Fitting a nanobody to a helical face of a DUF1499 protein

How does a binder cover greasy side chains while satisfying the polar ones between them? That is the problem posed by this bacterial DUF1499 domain-containing protein, whose largely helical site mixes hydrocarbon with amides and charges. All structures and outcomes here are computed, and none has been checked by experiment.

The target sequence is: MSPVPTKLGVFFGYFKPCPDTPNCVSSQATRAGQKIDPISFAGVDRAIAYQVLSEVIAEMPRAEVLVSRIDYIHVEFRSFVFGFLDDTEFALNDTAGRIEVRSASRLGKGDGGTNRKRVEEIRTKFNAKINDLLKR

The starting nanobody is: QVQLQESGGGLVQAGGSLRLSCAASGSISDDISVTWYRQAPGKQREWVATMFNNGLITYASSVEGRFTLSRDNAKNTVYLQMNSLKPEDTAVYYCNLVEEDDVYWGQGTQVTVSS

Residues are numbered sequentially along each chain, without an antibody scheme. Every substitution is in the binder, and each step is compared with the working design, the best so far.

Weaker or stronger: the binder with F52→Y and N53→S in CDR2, plus E99→K and D101→Y in CDR3? Stronger, by prediction, and all four are kept. Y52 retains phenylalanine's contacts with target I48, Q51, V52 and L133, and its hydroxyl adds a hydrogen bond to E55. Binder T50 gains a bond to Q51. These gains may outweigh the lost links from binder N53, D101 and W47 to target D45, R46 and E55, respectively.

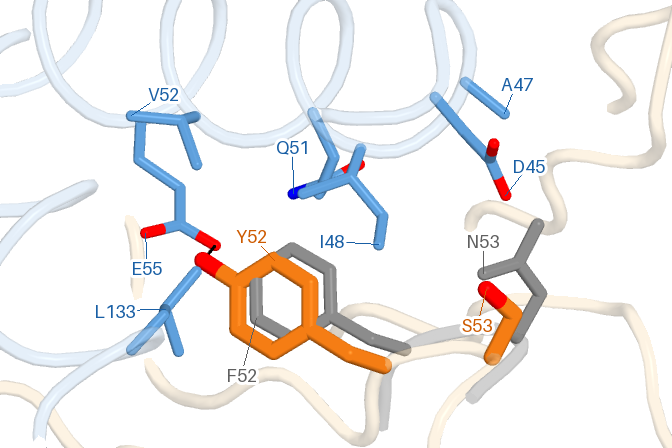
F52→Y and N53→S near target D45, I48, Q51 and E55, with old side chains gray, new ones orange and target residues blue. Only one of the repeated predictions is pictured each time, with dashes for its possible hydrogen bonds; the text follows the consensus of the predictions, so the two can differ.

True or false: with S33→N in CDR1 and K99→D, the binder is predicted to hold less tightly. False; it should hold more tightly, and both are carried forward. N33 just reaches target A47, I48 and Q51, where serine had no steady contact. D99 grazes A47 and I70 as lysine did. Such light contacts leave the gain largely unexplained.

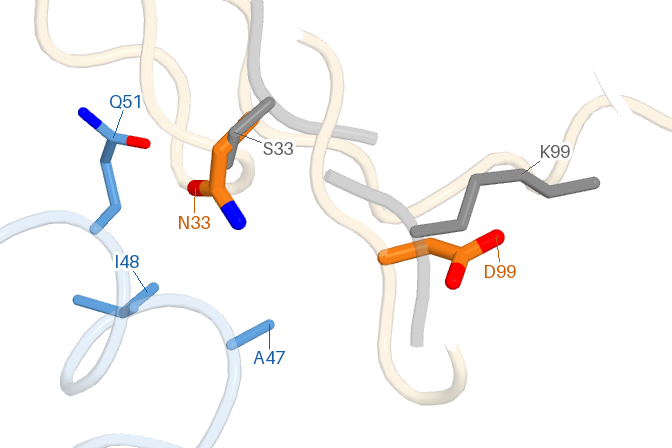
K99→D and S33→N, with target A47, I48 and Q51.

Is the binder predicted to bind better with D31→K and V34→M in CDR1? Yes, better, and both join the working design. Aspartate had no steady partner, whereas K31 forms a salt bridge with target D45. Position 34 stays off the target. The charge pair is a plausible reason, though methionine could act indirectly.

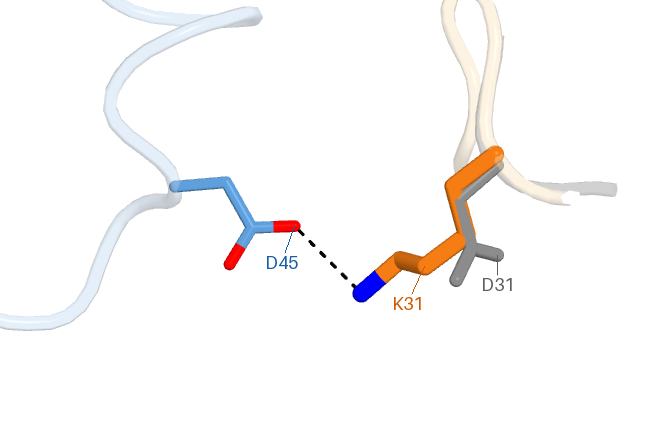
D31→K beside target D45.

Are G55→N in CDR2 and Y101→R likely to strengthen binding? No, they are probably neutral, and the working design stands. Binder position 55 has no steady contact either way, and arginine only brushes target I70, as tyrosine did.

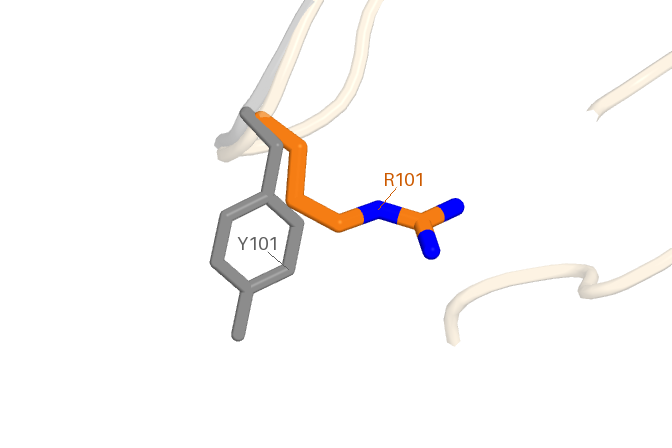
Y101→R, with no target residue close enough to draw.

Might Y52→M and T58→K in CDR2 be expected to make binding poorer? Yes, far poorer, with no reliable placement on the target. T58 only skimmed target E55, while Y52 bonded to it and lay against four other residues. Methionine has neither ring nor hydroxyl, making it the likelier cause.

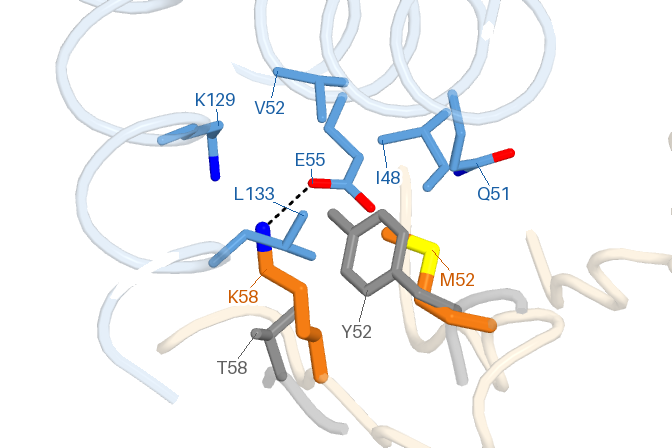
Y52→M and T58→K, with target I48, Q51, E55 and L133.

Weaker or stronger: the binder with K31→T and N33→R in CDR1, plus S53→A and L56→W in CDR2? Far weaker in the prediction, which yields no dependable complex. Threonine cannot replace the salt bridge to target D45. Arginine may crowd A47, I48 and Q51, and tryptophan may be too bulky where leucine met L133 and R136. No single substitution can be blamed.

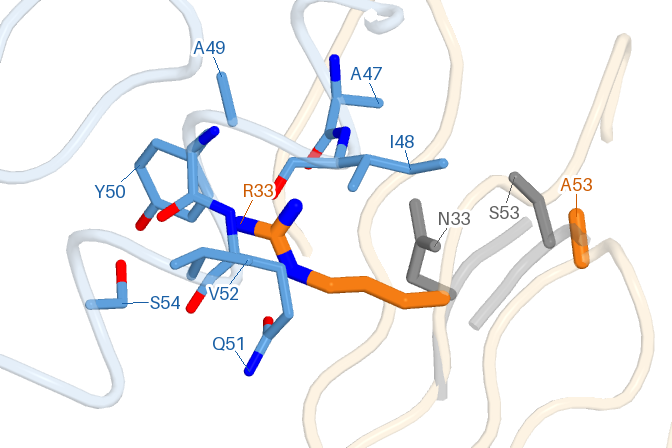
N33→R and S53→A, laid onto the earlier pose near target A47, I48 and Q51.

True or false: K31→D with D99→E loosens predicted binding. False; it is roughly equal, and neither is kept. The salt bridge to target D45 disappears, while E99 stays at the edge of A47 and I70. Elsewhere, binder W47 meets target E59, and the backbone of binder E100 bonds to R46. These may compensate, so the bridge looks dispensable here.

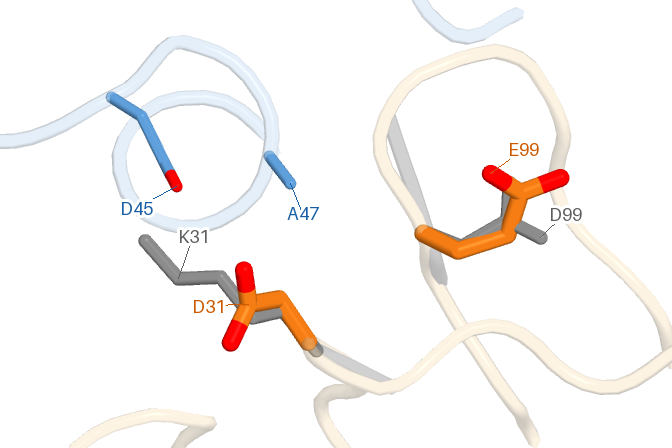
D99→E and K31→D, with target D45 and A47.

Does the modelled binder bind better with L56→W, plus V98→L, E100→I and D102→V in CDR3? No, far worse. W56 still rests on target L133 and R136, and L98 adds I70 to valine's contacts with A47 and Y50. However, positions 100 and 102 lose their light touches on R46 and I70, respectively, and binder Y37 loses its bond to Q51. Extra bulk may disturb the fit, though removing two charges could also matter.

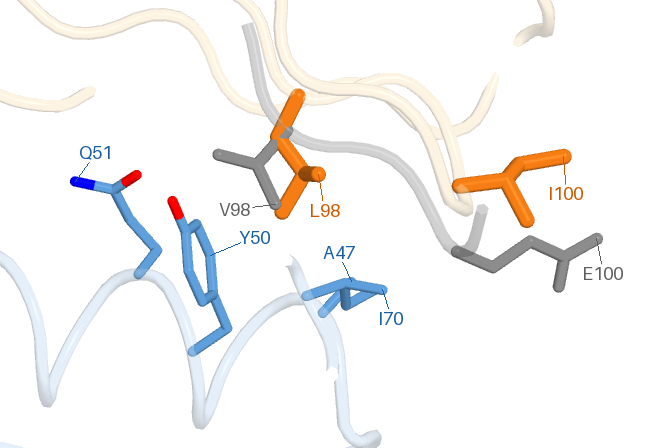
V98→L and E100→I, with target A47, Y50, Q51 and I70.

Are Y52→I and N54→S in CDR2 likely to strengthen binding? No, they probably weaken it greatly. The nanobody docks differently, with I52 against target Y14 and S54 against T30. N54 had only grazed L133, so losing the tyrosine's broad contact better explains the move.

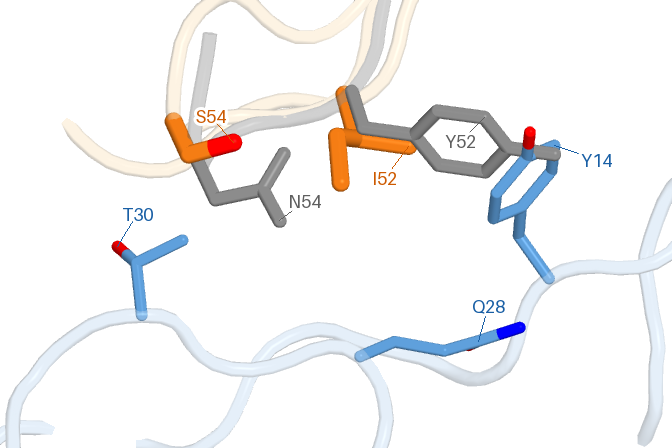
Y52→I and N54→S, with the old binder laid onto the variant's pose near target Y14, Q28 and T30.

Might L56→E with Y101→L be expected to bind more poorly? No, binding should be similar, and the working design is unchanged. E56 keeps contact with target L133 but loses R136, despite their opposite charges. L101 merely brushes I70, and binder W47 picks up E59. Position 56 apparently need not be hydrophobic.

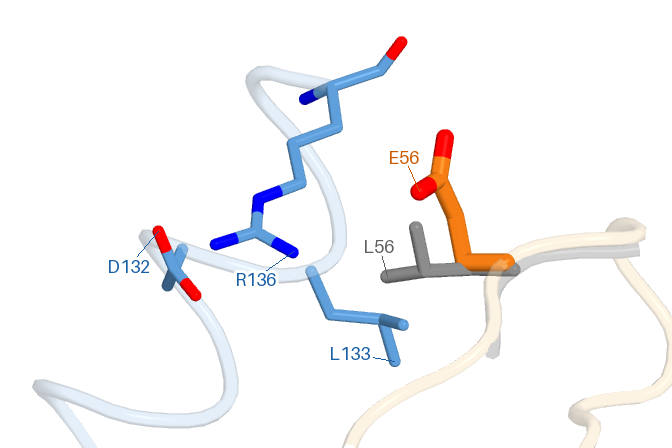
L56→E beside target D132, L133 and R136.

Weaker or stronger: the binder with T35→S in CDR1 and V98→Y? Much weaker, as computed. Serine keeps the hydrogen bond to target Q51 but, lacking threonine's methyl, loses the packing. Y98 retains A47 and Y50 and adds its own bond to Q51, yet binder Y37 loses that partner and K31 loses D45. One new bond may come at the cost of the surrounding fit.

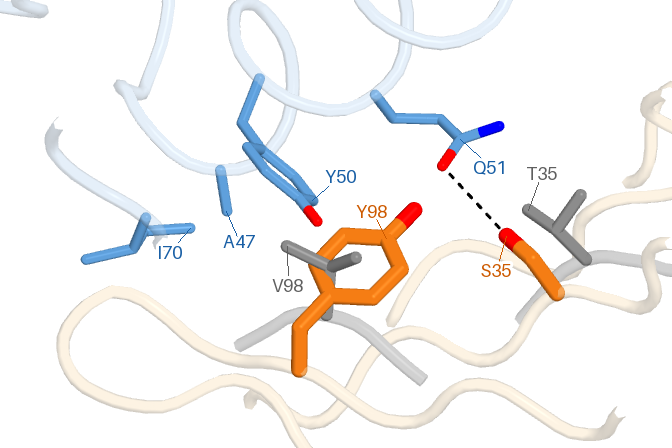
V98→Y and T35→S, with target A47, Y50, Q51 and I70.

True or false: K31→D with N33→F is predicted to bind less tightly. True, it should. The bridge to target D45 goes, and F33 presses on A47, I48 and Q51, which asparagine only skimmed. Binder T35 and Y37 lose contacts with Q51, and Y52 loses I48. Since D31 was tolerated earlier, the new ring is the main suspect, perhaps displacing its neighbors.

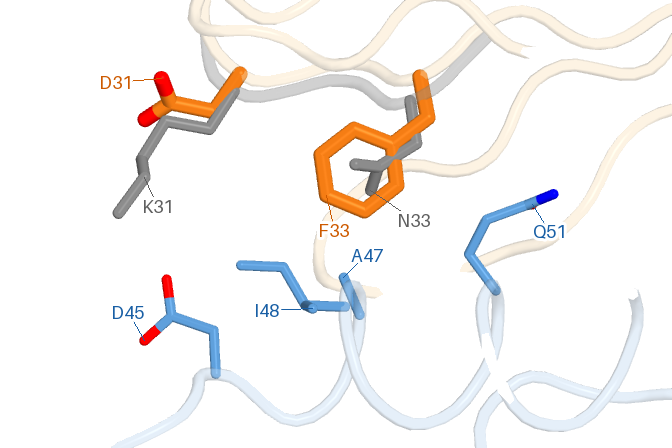
N33→F and K31→D, with target D45, A47, I48 and Q51.

Is binding predicted to improve with N54→R and V98→W? No, it becomes far worse. R54 gains a hydrogen bond to the backbone of target L134. W98 keeps A47 but trades Y50 for I48 and Q51, and binder K31 loses D45. Again a larger residue at 98 accompanies lost contacts elsewhere, suggesting limited room.

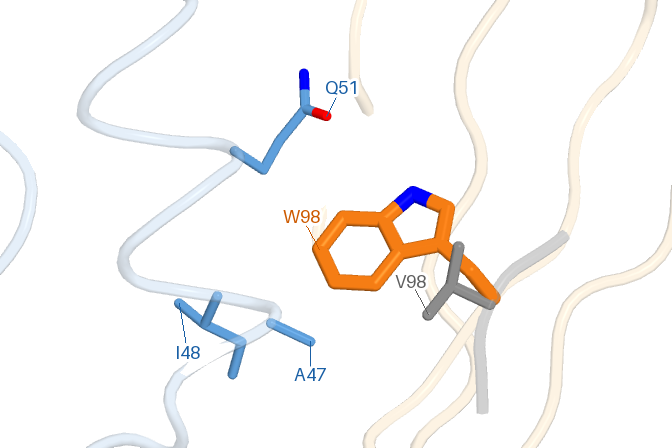
V98→W, with the old binder laid onto the variant's pose near target A47, I48 and Q51.

Are N33→R and Y52→D likely to strengthen binding? No, they probably weaken it severely, and no trustworthy complex emerges. Aspartate would put a negative charge near target E55 and leave I48, V52 and L133 without their covering ring. Arginine may again crowd the helix that N33 touched lightly. Either could be responsible.

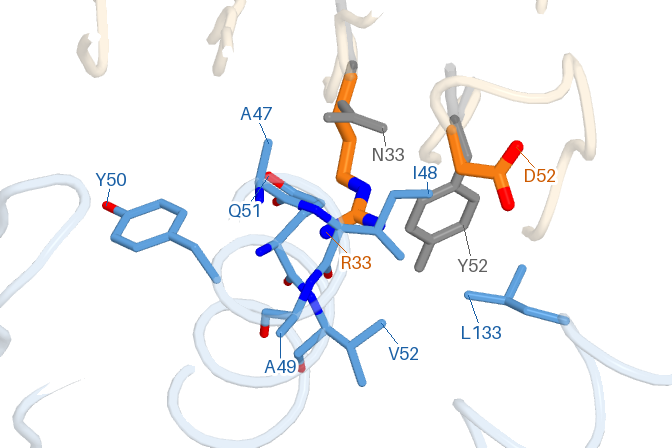
Y52→D and N33→R, laid onto the earlier pose near target I48, Q51, V52 and L133.

Might L56→G with D99→L be expected to bind more poorly? Yes, poorer binding is expected. Glycine loses target R136 and scarcely reaches L133, while L99 grazes A47 and I70 as aspartate did. Binder W47 and N54 gain contacts with E59 and I48, but these seem not to make up for the missing side chain.

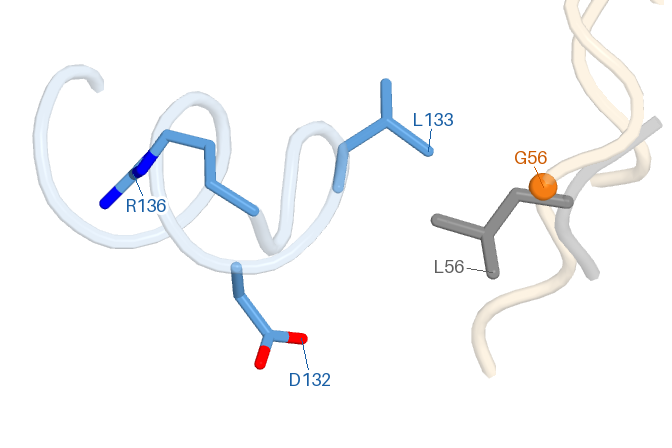
L56→G beside target D132, L133 and R136.

The best design overall is the one from the third step, predicted to bind far better than the start. It carries D31→K, S33→N, V34→M, F52→Y, N53→S, E99→D and D101→Y.

Its sequence is: QVQLQESGGGLVQAGGSLRLSCAASGSISDKINMTWYRQAPGKQREWVATMYSNGLITYASSVEGRFTLSRDNAKNTVYLQMNSLKPEDTAVYYCNLVDEYDVYWGQGTQVTVSS

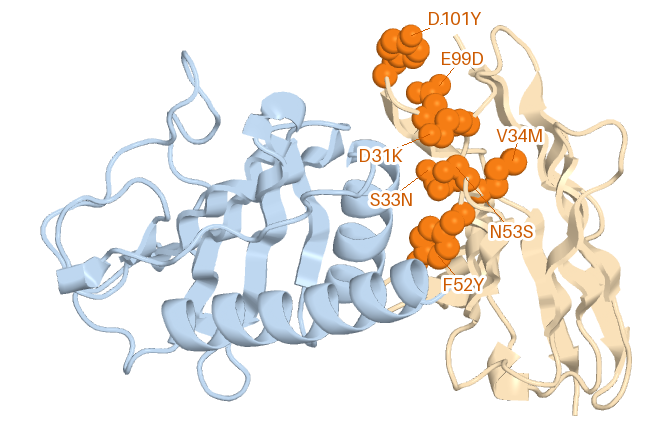
The final complex, target pale blue and binder pale orange, with side chains that differ from the start as orange spheres.

So what does this target want? The predictions favor an aromatic ring at binder position 52, preferably tyrosine, covering target I48, Q51, V52 and L133 and bonding to E55. Binder T35, Y37 and T50 supply hydrogen bonds to Q51, while framework Q44 bonds to the target backbone and W47 rests on E55. Compact valines at 98 and 103 meet target Y50. Position 56 seems to suit a medium-sized side chain against L133. Lysine at 31 pairs with D45 but appears optional, and 55 and 101 look tolerant.

The predictions argue against removing the ring at 52, adding bulk at 33 or 98, and placing glycine or tryptophan at 56. Because substitutions always came in groups, these preferences remain inferences.